# Mutations in a minibinder against the bleomycin resistance protein

The target was the bleomycin resistance protein.

Target sequence: MIHAAEDPALVPELLVTDTAKSIEFWCGLCGFRINYQRAHEGFAYISRGTAHVMLDQRGVGRDWITAPLERPFGRGINLQVTVPNLEPIIVSLREAGYPLFMAPETKWYRVSDVEEAGVQQFLVADPDGYLVRFQAPIDRRPFTGDVHAT

Starting binder sequence: MSELEEELKALAEKIRGASPEEIDDDTIYLAMRFRREGYKRLYGGDLPPELVEALQALDEFVDEVFAR

Backbone model:
Amino acid sequence: MIHAAEDPALVPELLVTDTAKSIEFWCGLCGFRINYQRAHEGFAYISRGTAHVMLDQRGVGRDWITAPLERPFGRGINLQVTVPNLEPIIVSLREAGYPLFMAPETKWYRVSDVEEAGVQQFLVADPDGYLVRFQAPIDRRPFTGDVHAT
Amino acid sequence: MSELEEELKALAEKIRGASPEEIDDDTIYLAMRFRREGYKRLYGGDLPPELVEALQALDEFVDEVFAR
Repeated sequence: MIHAAEDPALVPELLVTDTAKSIEFWCGLCGFRINYQRAHEGFAYISRGTAHVMLDQRGVGRDWITAPLERPFGRGINLQVTVPNLEPIIVSLREAGYPLFMAPETKWYRVSDVEEAGVQQFLVADPDGYLVRFQAPIDRRPFTGDVHAT
Repeated sequence: MSELEEELKALAEKIRGASPEEIDDDTIYLAMRFRREGYKRLYGGDLPPELVEALQALDEFVDEVFAR
């Protein structure tokens, strides 16, 4: 099953200023694993569940850039990473003194006449400014249509 | 084996033998800190294969503690 339909068709490759610092953030703080690396070339392929990311140190390998890079990198994009639970990531970031971009929020969506599904999410920027949105399902609850105005 | 490597291995052995309820908060936070240091070493190719398994055990432990 190693090369089955579970391999993602889209894998963002992020140019970073220091791949070692990126690894500390993505893997050390955010629970990604290194699938393989070419560290002498400044490259790592990382994943968490089905979320796959490539990290490539600028100035060492390829320089496929559309304009001069200036921090924050990745302007206009956020990378949504679905995880089963936000808490280990939030605690790791807090223990490291690493700030969030947006504090955790909860949103409930109506999924039927009688039920809502909830998600929790927060945003954090990696060391170069690439914005990551970690999202987790929380639960389902009865939808109690609001005829009571409070 | 460096001092960090010995500490990483010892911590992984400690958490393998204990239930999550038996582990105090200081051990959880220590596991998080050693996980960070372990990934720095792993990226450079400096972490022996048996300690890669210890690092994976710390990753699983942290996830497991928060899953309950």

All structures and binding outcomes described here were predicted in silico, not measured.

## Mutant 1

The mutant evaluated was K40R+Q56E+A57V+A67N, and it was predicted to bind more tightly than the starting design, becoming the baseline. The pose shifted: binder Arg35 exchanged hydrogen bonds with target Gly28 and Ser92 for bonds to the backbone of Cys27 and Phe32, and binder Arg36 reached target Glu24. Of the new residues, only Asn67 touched the target, and lightly, so the gain may have come from the repositioning.

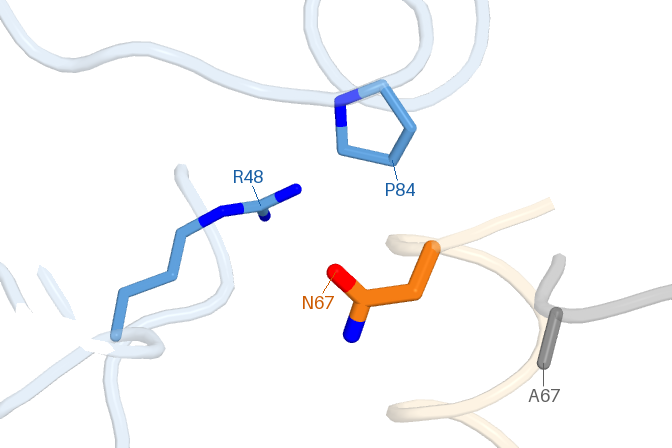
A67N near target Arg48 and Pro84, with the old binder superposed on the new pose (old side chain gray, new orange, target residues blue). Each close-up shows one of several predicted models, with close polar atoms joined by dashes; the description keeps to bonds found in a majority of the models.

## Mutant 2

Versus the baseline, R35Y+Y43I+E60D was predicted to be a far weaker binder. No reliable complex emerged. The mutations removed both the Arg35 guanidinium, which had bonded to the target backbone, and the Tyr43 ring, which had rested on target Thr19, Ala20, Ile23, Gln37 and Ala39. Either loss could have been responsible.

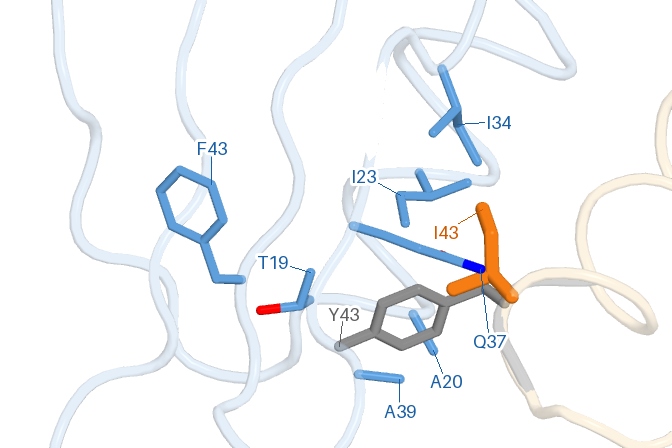
Y43I, overlaid on the earlier pose, near target Thr19, Ala20, Ile23 and Gln37.

## Mutant 3

For L55M+D59S+F66Y, predicted binding deteriorated sharply. Binder Tyr66 stayed in the pocket around target Cys30, Gly31, Pro88 and Ile89, adding hydrogen bonds to Ser92 and the Leu29 backbone. However, binder positions 59 and 60 both lost their salt bridges to target Arg33. That loss, or the cost of burying a hydroxyl, may have outweighed the new bonds.

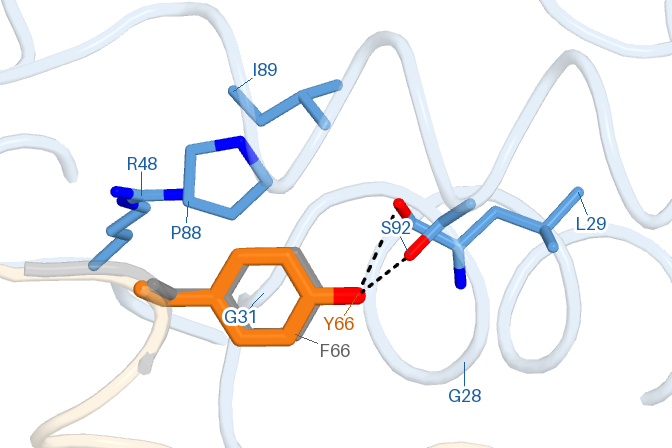
F66Y among target Leu29, Arg48, Pro88, Ile89 and Ser92.

## Mutant 4

If R35K+R36K+Y39F+L55K were made, binding would be expected to suffer severely. The mutant could not be placed with confidence. Although the changes at interface positions looked conservative, lysine cannot reproduce arginine's spread of hydrogen bond donors, which may have mattered where binder Arg35 met the backbone of target Cys27 and Phe32.

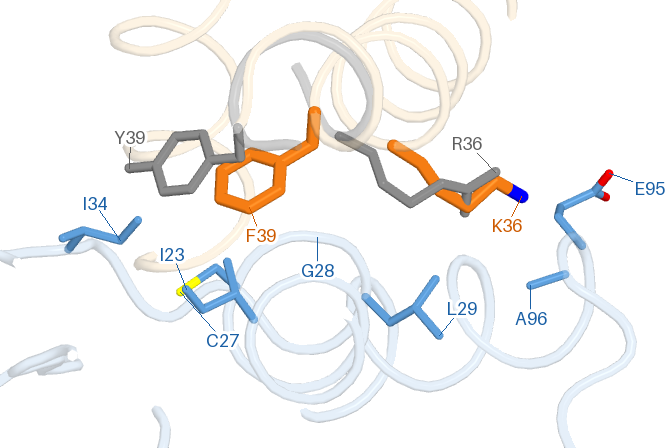
R36K+Y39F with target Ile23, Cys27, Gly28, Leu29 and Ile34.

## Mutant 5

Evaluation of R36Q+Y39K gave a binder predicted to be far looser than the baseline. Its pose was uncertain. Binder Arg36 had lain against target Glu24, Gly28 and Leu29, and Tyr39 against target Cys27, Arg33 and Ile34. Glutamine gave up a positive charge near an acid, while lysine replaced a ring with a charge near an arginine, both plausibly unfavorable.

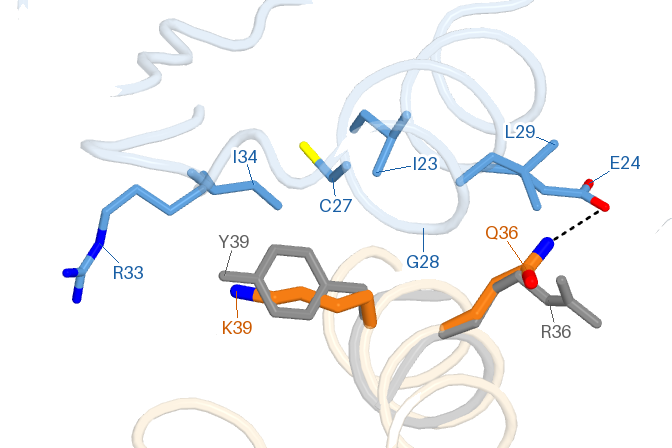
R36Q+Y39K with target Glu24, Cys27, Arg33 and Ile34.

## Mutant 6

Against the baseline, R36G+Y43F+L55Y+F66V was modelled as much the weaker binder. In a shifted pose, binder Phe43 kept the tyrosine's contacts, but Gly36 only grazed the target and Val66 retained only target Arg48. Lost packing at binder positions 36 and 66 therefore seemed a likelier cause than the missing hydroxyl at 43.

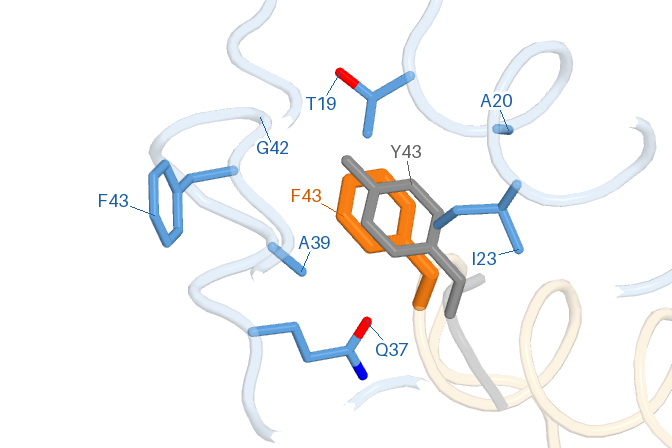
Y43F beside target Thr19, Ala20, Ile23, Gln37 and Gly42.

## Mutant 7

The result for Y39R+L55Y+E60R was a steep decline in predicted binding. Binder Arg39 only brushed target Cys27, where tyrosine had packed broadly, and Arg60 lost the salt bridge to target Arg33. Tyr55 made no lasting contact. Added positive charge probably suited the surroundings of target Arg33 poorly.

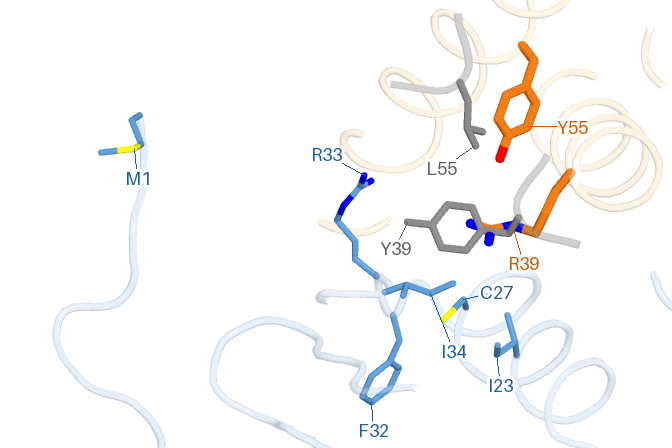
Y39R+L55Y with target Cys27, Phe32, Arg33 and Ile34.

## Mutant 8

Were D59E+F66W introduced, binding would be heavily compromised, according to the prediction. Binder Trp66 kept most pocket contacts but lost target Ser92, and neither Glu59 nor Glu60 of the binder bridged to target Arg33. The larger side chains may have disturbed the seating of the third helix, despite new contacts along the second.

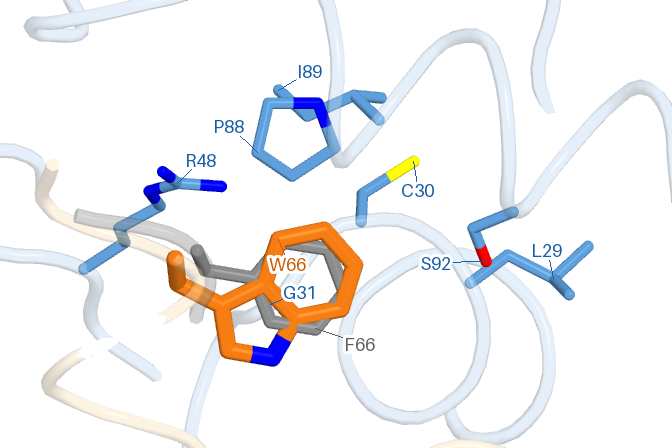
F66W among target Leu29, Cys30, Arg48, Pro88 and Ile89.

## Mutant 9

The combination R35E+F66V+N67R yielded a binder computed to be much looser than the baseline. No dependable pose was found. Glutamate at binder position 35 could not donate arginine's hydrogen bonds to the target backbone, and Val66 was probably too short for its pocket, as mutant 6 had suggested.

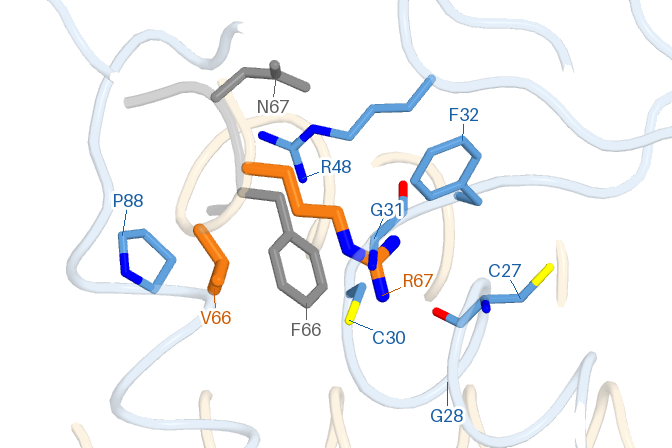
F66V+N67R, overlaid on the earlier pose, near target Cys30, Gly31, Arg48 and Pro88.

## Mutant 10

Relative to the baseline, R36K+Y39R+L42N+N67A was expected to bind far more weakly. It lacked a credible docked arrangement. Binder Leu42 and Asn67 had made only marginal contact, so suspicion fell mainly on replacing the well-packed Arg36 and Tyr39.

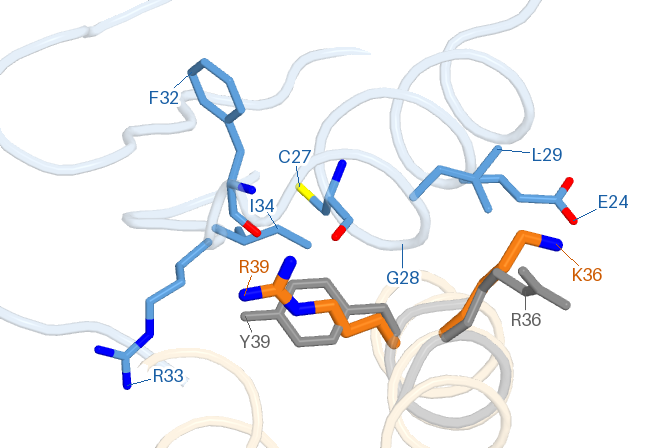
R36K+Y39R, overlaid on the earlier pose, near target Glu24, Cys27 and Arg33.

## Mutant 11

With L55A+E56Q+R68V, modelled binding fell steeply. Binder positions 55 and 56 had no stable target contact, and Val68 preserved a backbone hydrogen bond to target Asn85, so the mutated residues' contacts did not explain the result. Binder Tyr39 and Tyr43 lost some packing, perhaps because shortening Leu55 loosened the helical bundle.

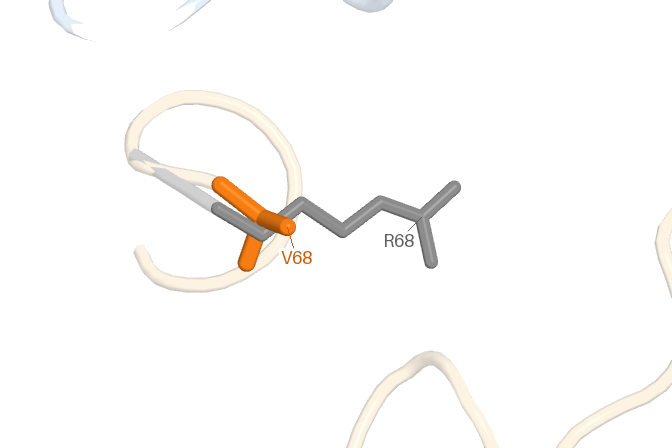
R68V, with no target residue near enough to be shown.

## Mutant 12

If E5D+Y29K were made, binding would be expected to improve, and this mutant became the baseline. Binder Tyr29 had scarcely reached target Glu95, whereas Lys29 packed against it and formed a salt bridge. Since Asp5 made no persistent contact, the new charge pair was the likelier cause, although it was not tested alone.

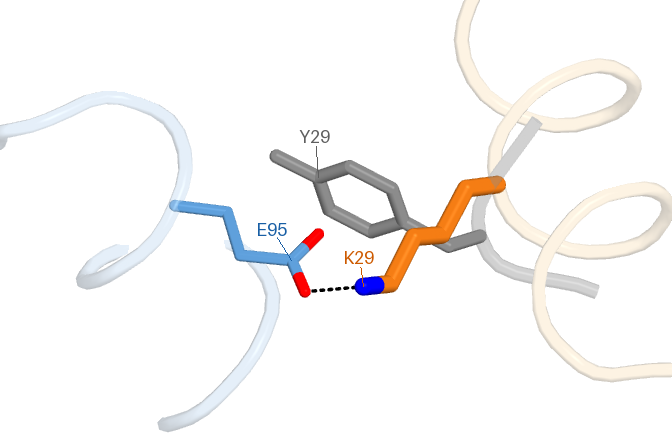
Y29K beside target Glu95.

## Mutant 13

Under evaluation next was Y39L+D59K+E60Q+D63E, a predicted looser binder than the baseline. Binder Leu39 lost the tyrosine's contacts, and positions 59 and 60 lost their salt bridges to target Arg33. Binder Glu63 formed a replacement bridge to that arginine, which may have limited the damage.

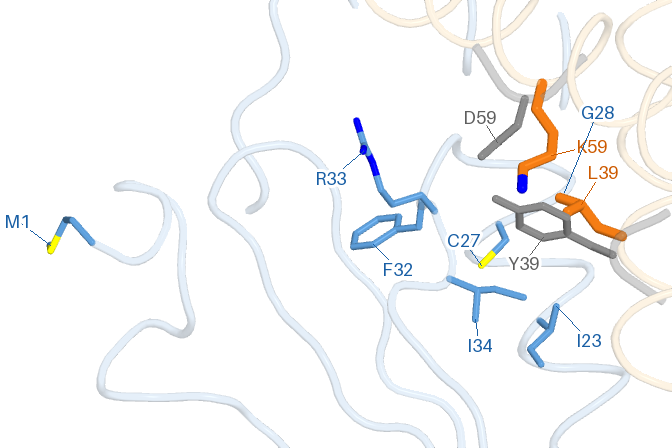
Y39L+D59K with target Ile23, Cys27, Arg33 and Ile34.

## Mutant 14

Compared with the baseline, K29P+R35L+L42K+F66M was predicted to be far weaker. No trustworthy pose was obtained. The mutations removed the binder's charge partner for target Glu95, its Arg35 hydrogen bond donors and its Phe66 ring all at once. Proline may also have distorted the second helix.

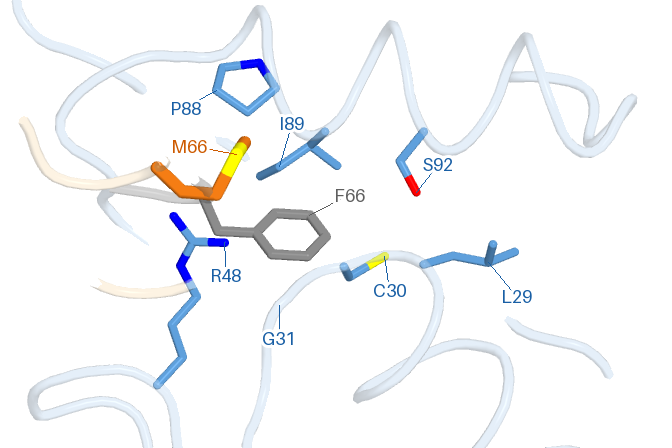
F66M, overlaid on the earlier pose, among target Leu29, Pro88, Ile89 and Ser92.

## Mutant 15

For E21D+E37L+G44L, predicted binding improved, and the mutant became the baseline. Binder Leu44 packed against target Ala20, which glycine had not engaged, Leu37 lightly touched target Glu24, and Asp21 made no stable contact. Binder Arg40 also gained packing on target Ala20 and a salt bridge to Glu24, so the benefit may have been partly indirect.

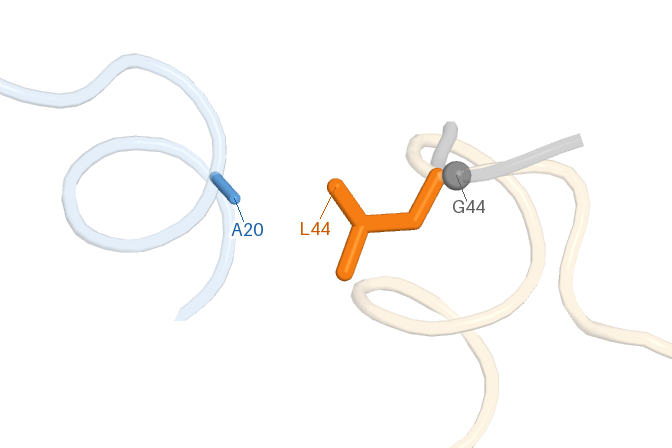
G44L beside target Ala20.

## Mutant 16

Introducing S2T+D59I+E64K would be expected to compromise binding. Binder Ile59 only skimmed target Arg33, losing the salt bridge, and binder Tyr39 also ceased to pack on that arginine. With positions 2 and 64 lacking steady contacts, the reduced engagement of target Arg33 was the simplest explanation.

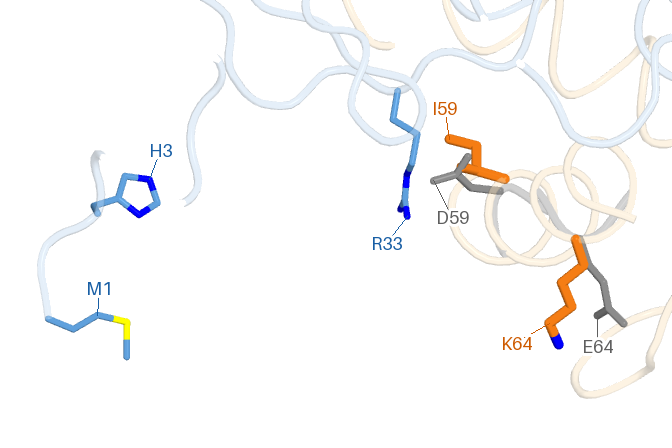
D59I+E64K with target Met1, His3 and Arg33.

## Mutant 17

The mutant L8M+L44E+L55F+E60D was computed to bind about as tightly as the baseline, which was retained. Binder Glu44 still lay against target Ala20, suggesting that this contact did not require leucine. Binder Asp60 formed a salt bridge to target Arg33 without a net gain for the mutant, while Met8 and Phe55 stayed off the interface.

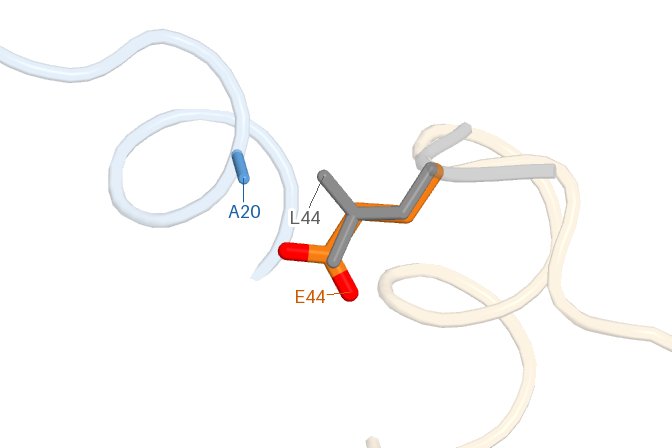
L44E beside target Ala20.

## Mutant 18

Versus the baseline, R16A+D26E+L58V was predicted to be the weaker binder. None of these binder positions held a lasting target contact, leaving the cause unclear. Binder Phe66 lost its packing on target Leu29, possibly because the smaller Val58 altered how the third helix sat.

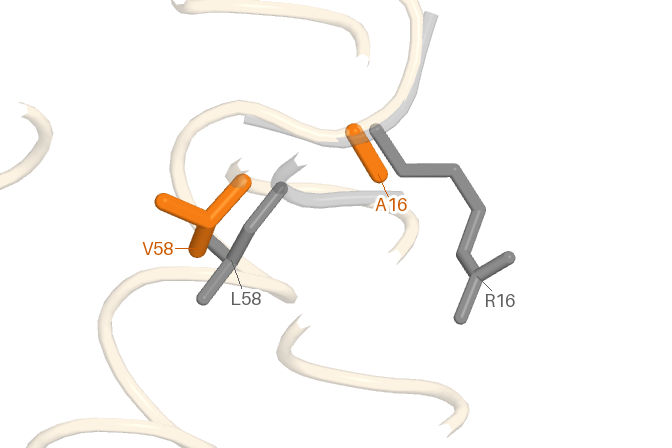
R16A+L58V, with no target residue near enough to be shown.

## The resulting design and what the target favored

The best design was mutant 15, which accumulated E5D+E21D+Y29K+E37L+K40R+G44L+Q56E+A57V+A67N. It was predicted to bind far better than the starting design, through a confidently modelled interface.

Final sequence: MSELDEELKALAEKIRGASPDEIDDDTIKLAMRFRRLGYRRLYLGDLPPELVEALEVLDEFVDEVFNR

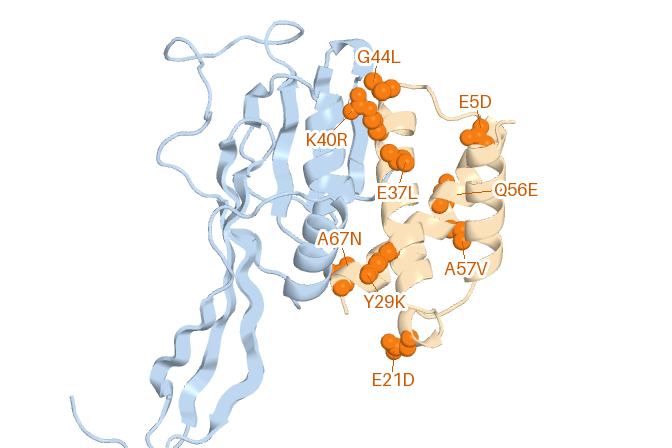
The final complex, with the target pale blue, the binder pale orange and side chains differing from the start as orange spheres.

Because mutations were always combined, preferences at single positions remained inferences. On the binder's second helix, the predictions favored basic side chains: Lys29 for target Glu95, Arg35 for the backbone of target Cys27 and Phe32, and Arg36 and Arg40 for target Glu24. On the third helix they favored acids facing target Arg33, namely Asp59 and Asp63.

Aromatic residues supplied much of the binder's packing: Tyr39 on target Ile23, Cys27, Arg33 and Ile34, Tyr43 on the patch around target Ala20, and Phe66 in the pocket between target Leu29 and Ile89. At binder position 44, either leucine or glutamate reached target Ala20.

The predictions disfavored mutants that replaced binder Arg35, Arg36 or Tyr39, exchanged Phe66 even for another aromatic residue, or put positive charge opposite target Arg33. They also argued for caution in shortening binder Leu55 or Leu58, although neither steadily touched the target.